# Engineering a nanobody against a FeoA-like protein

The target is a ferrous iron transporter FeoA-like domain-containing protein from Chloroflexota.

Target sequence: MKQESTSPSNTLPLSLTPQGETVLIEQIRGGKKMRQRLMDLGLNQGARIRIIKNEMPGPLIIAVKKDGRLALGRGMSQKIMVTLVREDNPSGEK

Starting nanobody, numbered sequentially along the chain: DVQLQASGGGSVQAGGSLRLSCVASQNISDMATIGWYRQVPGSQRERVALIYETLIIYAGSVEGRFTISRDNAKNSIYLQMNNLKPEDSAVYYCRAHRFRDYWGQGTQVTVSS

Backbone model:
């Protein structure tokens, strides 16, 4: 199935996602090289990620898969559009 | 620093309504996301509702009963809670995020059957 569905208006930039939330990647608004690099890191459409630390200044820290943590620059994270997971489960803070 | 002051909690019987308010010390129009969370003793804090631009996400257990809103002119965030149930009893916290998270102090909601 070819998922060329338009990004729903209910997405937000990853860079603005509250700390502790779990999100799904919906779209990457970058050039081909940026998208390829993100896919190599496991950050493709449909990837489930959790926001570990989102505090300026400094990079966005996310968890990918089981134990993979990544530091993303703010320019890159602004171009990754996500949706929040609707289930009541991402509140593992403190 | 942004400070959030939550209010509007109280005791109500099941089926009742409450309106929570959260007043910010600075313009909430500058916040990237705003939301309401709740916590019962012994549990982790859970998302009730969140706003980003036109995106609004509710917890499944409150969808259709609760409405989050904002009034930028009053620097205020609201949660209208209708058809309240005993399982809605919790301390409710407002949250705002721009460069970091800011939390309100919480307001207790108690729903009796």

All structures and binding effects here are computed rather than measured, and may be mistaken.

## 1. T54V and Y58E

The first variant changes the binder's Thr54 and Tyr58 in CDR2. Their contacts are unknown, because the starting design cannot be placed reliably on the target. The predicted outcome, compared with the start, is a loss. The variant's placement is also uncertain, so no contact explains why. The starting design remains the current lead.

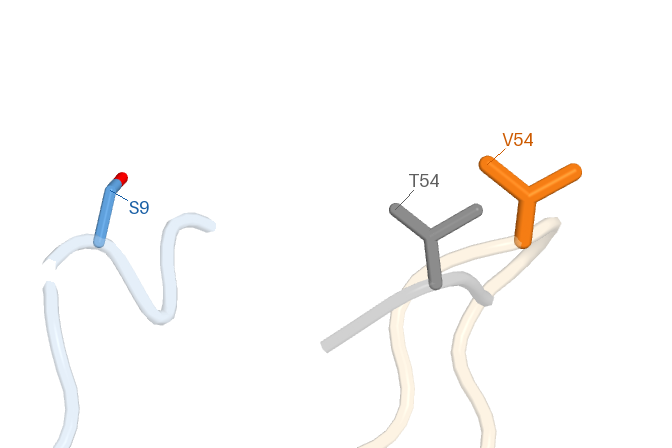
T54V near target Ser9, with the old side chain gray, the new one orange and the target blue. Dashes in these pictures mark polar contacts in a single prediction; the discussion ignores those that don't recur across predictions.

## 2. A59V

Valine replaces the binder's Ala59, another CDR2 residue with unknown contacts. In this binder, A59V is predicted to boost binding and is carried forward. Val59 rests against target Asp88, suggesting that its extra methyl groups supply useful contact surface.

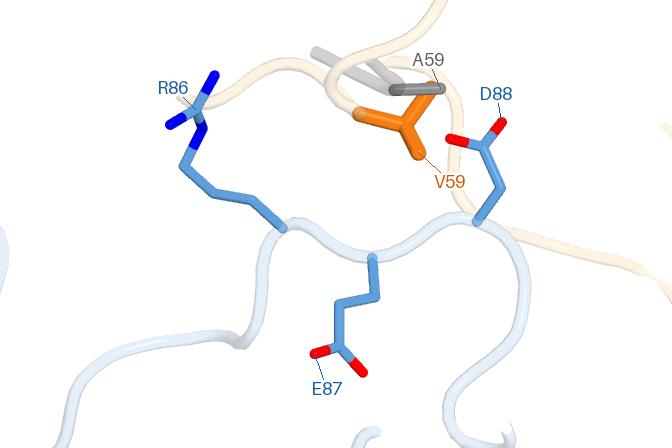
A59V with target Arg86, Glu87 and Asp88.

## 3. F99Q

In CDR3, the binder's Phe99 lies against target Met56, and their backbones share a hydrogen bond. The modelled affinity of the F99Q variant comes out behind the current lead. No dependable binding geometry remains. Polar, flexible glutamine is probably a poorer partner for methionine than an aromatic ring.

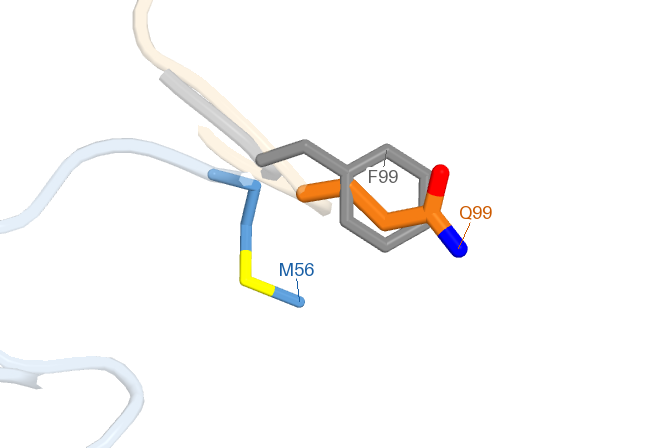
F99Q beside target Met56.

## 4. I57K and D101E

The binder's Ile57 contacts target Leu84, while its Asp101 grazes target Gln19. The I57K/D101E variant is expected to bind far less strongly than the current lead. Its position on the target becomes uncertain. A charged lysine beside leucine is a plausible cause, although the two mutations are not separated.

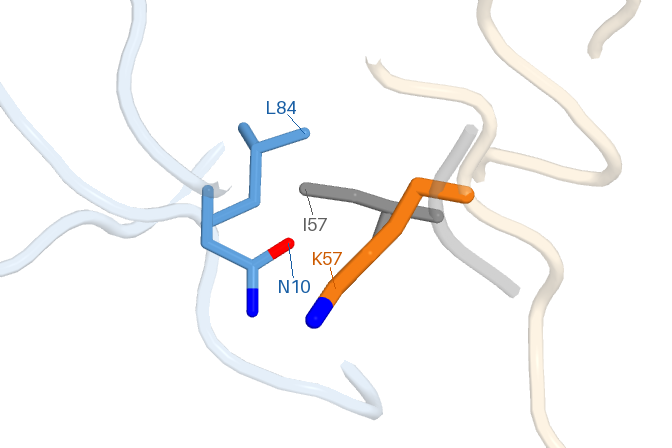
I57K with target Asn10 and Leu84.

## 5. L55Y

The binder's Leu55, in CDR2, touches target Asn10 and Thr11. Relative to the current lead, the computed outcome for L55Y is a gain, and the mutation is kept.

Tyr55 retains those contacts, reaches target Leu12, Thr83 and Leu84, and hydrogen-bonds to the Leu84 backbone. Its longer, polar-tipped side chain appears to bridge a target loop and strand. Elsewhere, binder Thr33 engages target Leu16 and Pro18, and binder Ile57 meets target Arg86, which loses its backbone bond to binder Gly60.

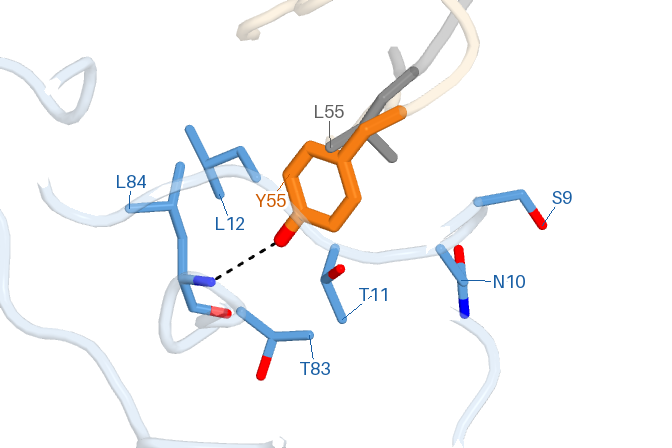
L55Y among target Asn10, Thr11, Leu12, Thr83 and Leu84.

## 6. Y58E

Glutamate replaces the binder's Tyr58, which only brushes target Arg86. In this binder, Y58E sharply reduces predicted binding. The variant has no well-defined placement, a result that so light a contact does not explain.

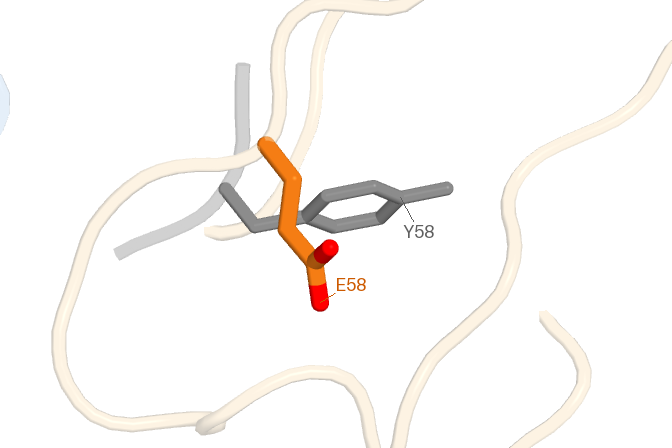
Y58E, with the variant superimposed on the earlier design's pose.

## 7. Y52F

The binder's Tyr52, in CDR2, sits against target Leu12, Pro13 and Leu16, and Y52F removes only its hydroxyl. The computed affinity falls far behind the current lead, and the complex is no longer modelled reliably. The hydroxyl seems to matter, but these nonpolar contacts do not reveal why.

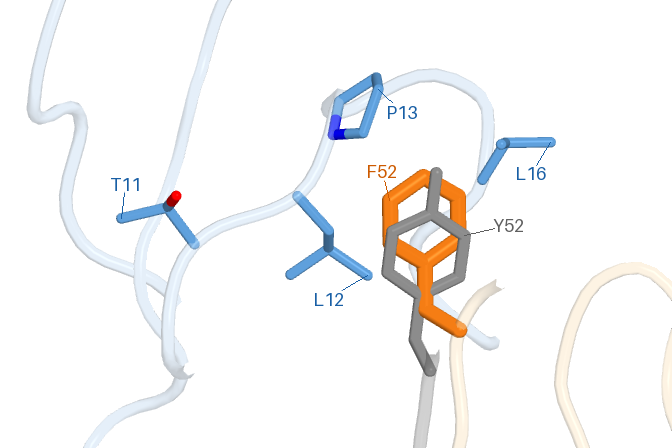
Y52F with target Thr11, Leu12, Pro13 and Leu16.

## 8. L50P

The binder's Leu50, also in CDR2, nestles against target Pro18 and Leu84. The L50P variant is predicted to bind much more weakly than the current lead. No clear binding mode survives. Proline has less reach and lacks a backbone amide hydrogen, so it may disturb both hydrophobic packing and the local fold.

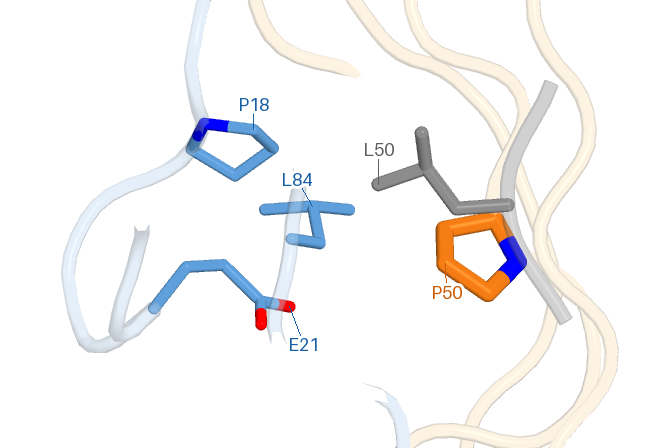
L50P overlaid on the earlier design's pose, with target Pro18, Glu21 and Leu84.

## 9. E53Q and D101S

This variant neutralizes two binder residues: Glu53, which has no consistent target partner, and Asp101, which skims target Pro18 and Gln19. The modelled outcome is a gain over the current lead, and both mutations are retained.

Gln53 still lacks a steady partner, and Ser101 only grazes target Pro18. The contacts offer no explanation, though shedding negative charge might help at a site containing several glutamates. Neither mutation can be credited alone.

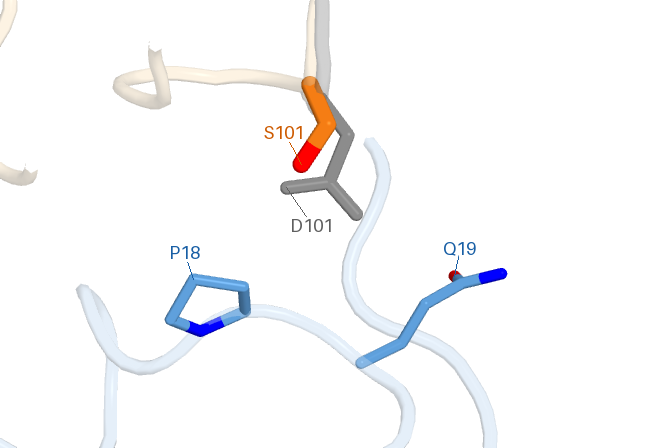
D101S near target Pro18 and Gln19.

## 10. Y55P

The binder's Tyr55 spans target Asn10 to Leu12, Thr83 and Leu84, with hydrogen bonds to Asn10 and Leu84. Y55P greatly reduces computed binding. Pro55 merely brushes target Ser9, and binder Ile57 trades target Arg86 for Asn10. Proline is probably too short to bridge loop and strand.

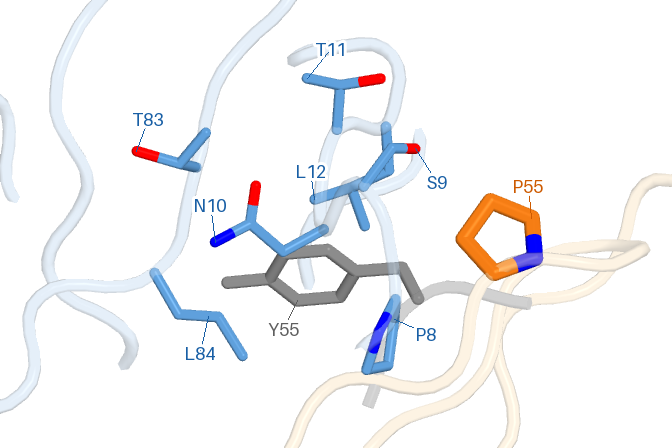
Y55P with target Pro8 through Leu12, Thr83 and Leu84.

## 11. V59A and F99Y

The binder's Val59 now lightly touches target Arg86 to Asp88, while its Phe99 holds target Met56. The predicted affinity of the V59A/F99Y variant comes out about even with the current lead, which stays unchanged.

Ala59 makes no lasting contact, whereas Tyr99 preserves both the packing and the backbone bond. Either aromatic ring seems acceptable, although the mutations could offset each other.

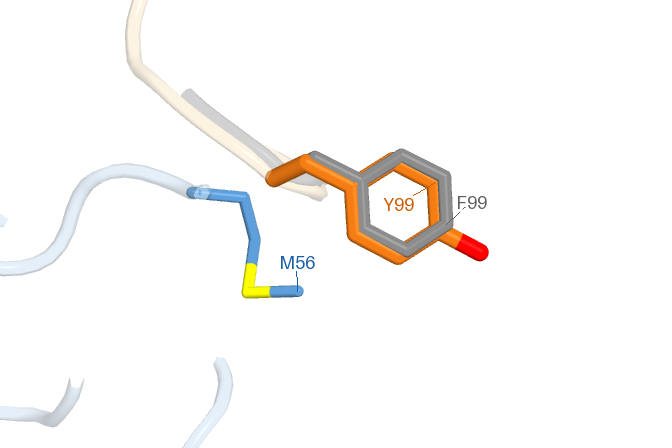
F99Y beside target Met56.

## 12. I57T and Y58E

The binder's Ile57 contacts target Leu84 and Arg86, and its Tyr58 grazes that arginine. The I57T/Y58E variant is expected to bind more strongly than the current lead, and takes its place.

Thr57 keeps the Leu84 contact and Glu58 gains a backbone hydrogen bond to target Arg86, while binder Ala32 leaves target Leu16. Because Y58E alone fares badly in variant 6, its effect apparently depends on context, perhaps the neighbouring threonine or the earlier removal of negative charges.

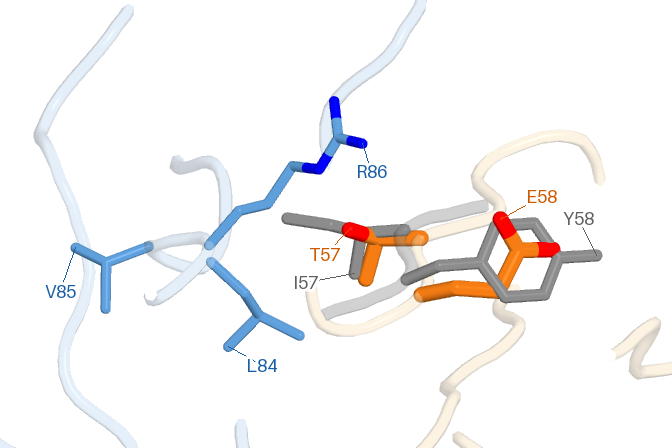
I57T and Y58E with target Leu84, Val85 and Arg86.

## 13. Y55F and F99P

These mutations alter the binder's Tyr55, bonded to the target Leu84 backbone, and its Phe99, paired with target Met56. The computed outcome is a large loss against the current lead. The variant cannot be positioned with confidence. Losing the hydroxyl could contribute, as could proline disrupting the backbone pairing.

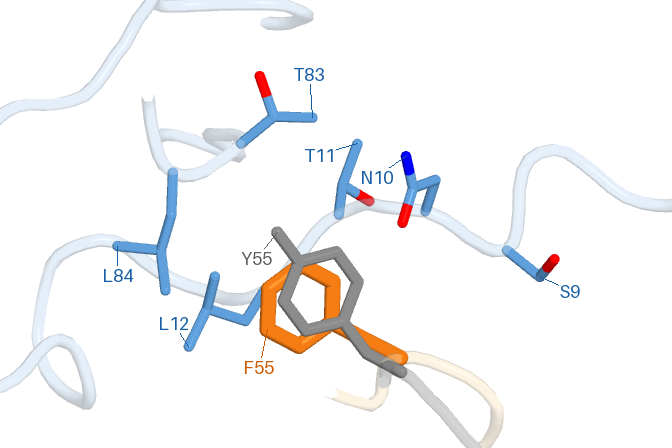
Y55F with target Ser9 through Leu12, Thr83 and Leu84.

## 14. T33L

In CDR1, the binder's Thr33 hydrogen-bonds to the backbone of target Leu16 and rests on Pro18. T33L is predicted to weaken binding severely. No convincing complex emerges. Leucine's side chain cannot make that bond and may be too bulky for the space.

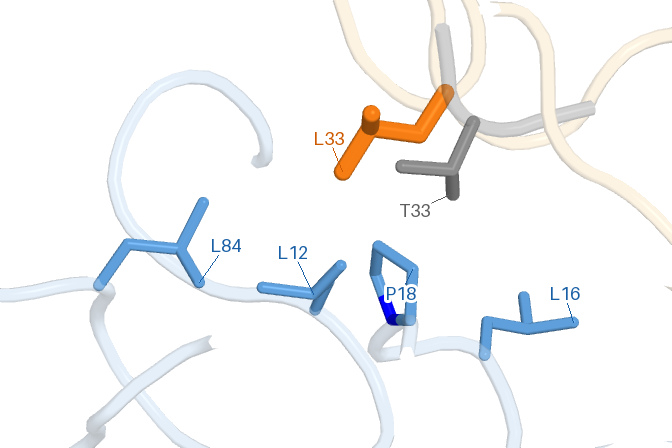
T33L among target Leu12, Leu16, Pro18 and Leu84.

## 15. R95S

The binder's Arg95, in CDR3, lies along target Pro18 and hydrogen-bonds to the Gln19 backbone. The modelled affinity of the R95S variant comes out far behind the current lead. Ser95 has no persistent contact, although binder Val59 regains target Asp88. Serine is probably too short to replace either of arginine's interactions.

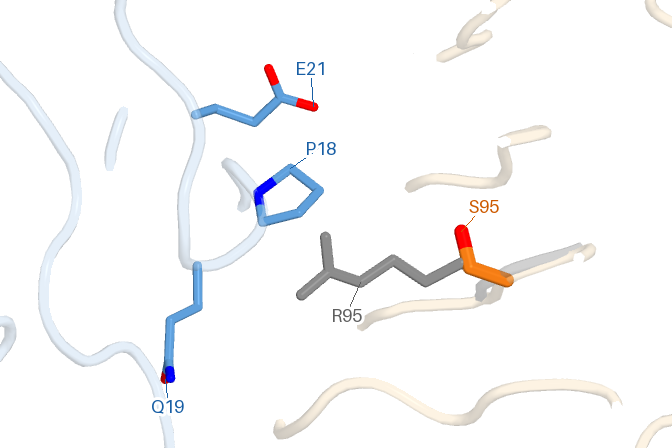
R95S with target Pro18, Gln19 and Glu21.

## 16. Y55F and R98W

The binder's Tyr55 links the target's Asn10 loop to its Leu84 strand, while binder Arg98 skims target Leu16. The Y55F/R98W variant is predicted to bind far less strongly than the current lead.

Phe55 keeps the packing but loses the hydrogen bond, and Trp98 remains peripheral. Binder Thr57 and His97 also lose their packing against target Leu84 and Leu16, respectively. The missing hydroxyl is a likely cause, but R98W may share responsibility.

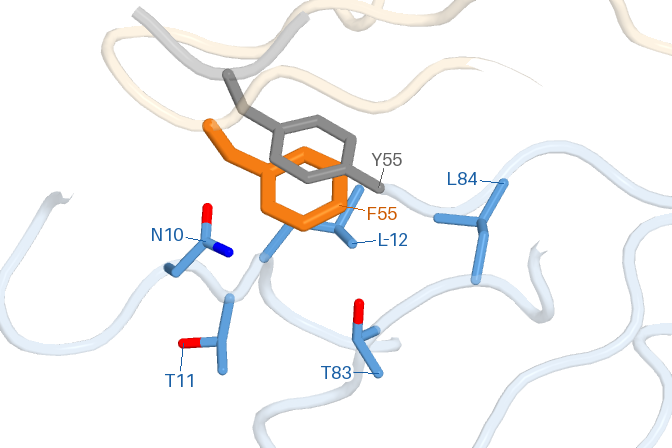
Y55F with target Asn10 through Leu12, Thr83 and Leu84.

## 17. Y55L

This mutation restores the original leucine in place of the binder's bridging Tyr55. Compared with the current lead, the expected outcome is a large loss. Leu55 touches target Asn10 to Leu12 but misses Thr83 and Leu84, and binder Glu58 loses its bond to target Arg86. Mirroring variant 5, this supports the value of reaching the strand.

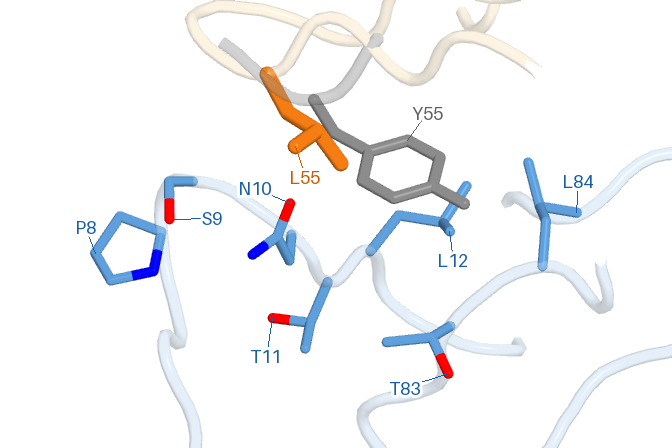
Y55L with target Pro8 through Leu12, Thr83 and Leu84.

## 18. Y55I and F99Y

Isoleucine replaces the binder's Tyr55 between the target loop and strand, and tyrosine replaces its Phe99 beside target Met56. Together they greatly reduce modelled binding. Ile55 reaches only target Asn10 and Thr11, whereas Tyr99 keeps both Met56 interactions. Given variant 11, Y55I is the likelier cause.

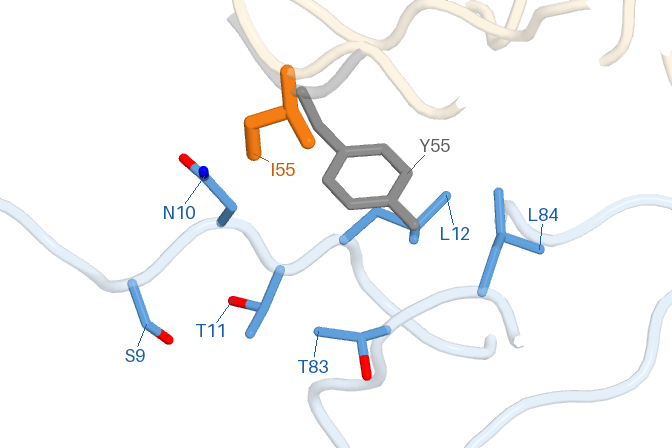
Y55I with target Ser9 through Leu12, Thr83 and Leu84.

## What the target asks of a binder

Variant 12 is the best design, carrying E53Q, L55Y, I57T, Y58E, A59V and D101S. Its predicted binding is far better than the start's, and its interface is modelled with confidence.

Final sequence: DVQLQASGGGSVQAGGSLRLSCVASQNISDMATIGWYRQVPGSQRERVALIYQTYITEVGSVEGRFTISRDNAKNSIYLQMNNLKPEDSAVYYCRAHRFRSYWGQGTQVTVSS

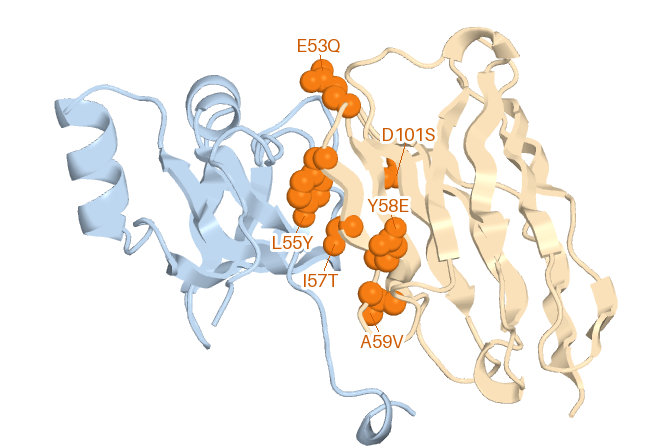
The final complex, with the target pale blue, the binder pale orange and side chains that differ from the start as orange spheres.

The predictions favor a binder that covers the target's nonpolar Leu12, Leu16, Pro18 and Leu84 while hydrogen-bonding to nearby backbone. On the binder, this means tyrosine at 55 for reach and a hydroxyl, small polar threonine at 33, long arginine at 95, and leucine at 50 and tyrosine at 52 for packing. An aromatic residue at 99 suits target Met56. Thr57 with Glu58, and neutral residues at 53 and 101, are supported only as pairs.

Untested binder positions also contribute in the model. His97 hydrogen-bonds to target Asn54, and framework Arg47 and Glu63 form salt bridges with target Glu21 and Arg86, respectively.

The predictions disfavor proline at binder positions 50 and 55, aliphatic residues at 55, phenylalanine at 52, leucine at 33, serine at 95 and glutamine at 99. Where a binder side chain both packs and bonds to the target backbone, they favor preserving both roles.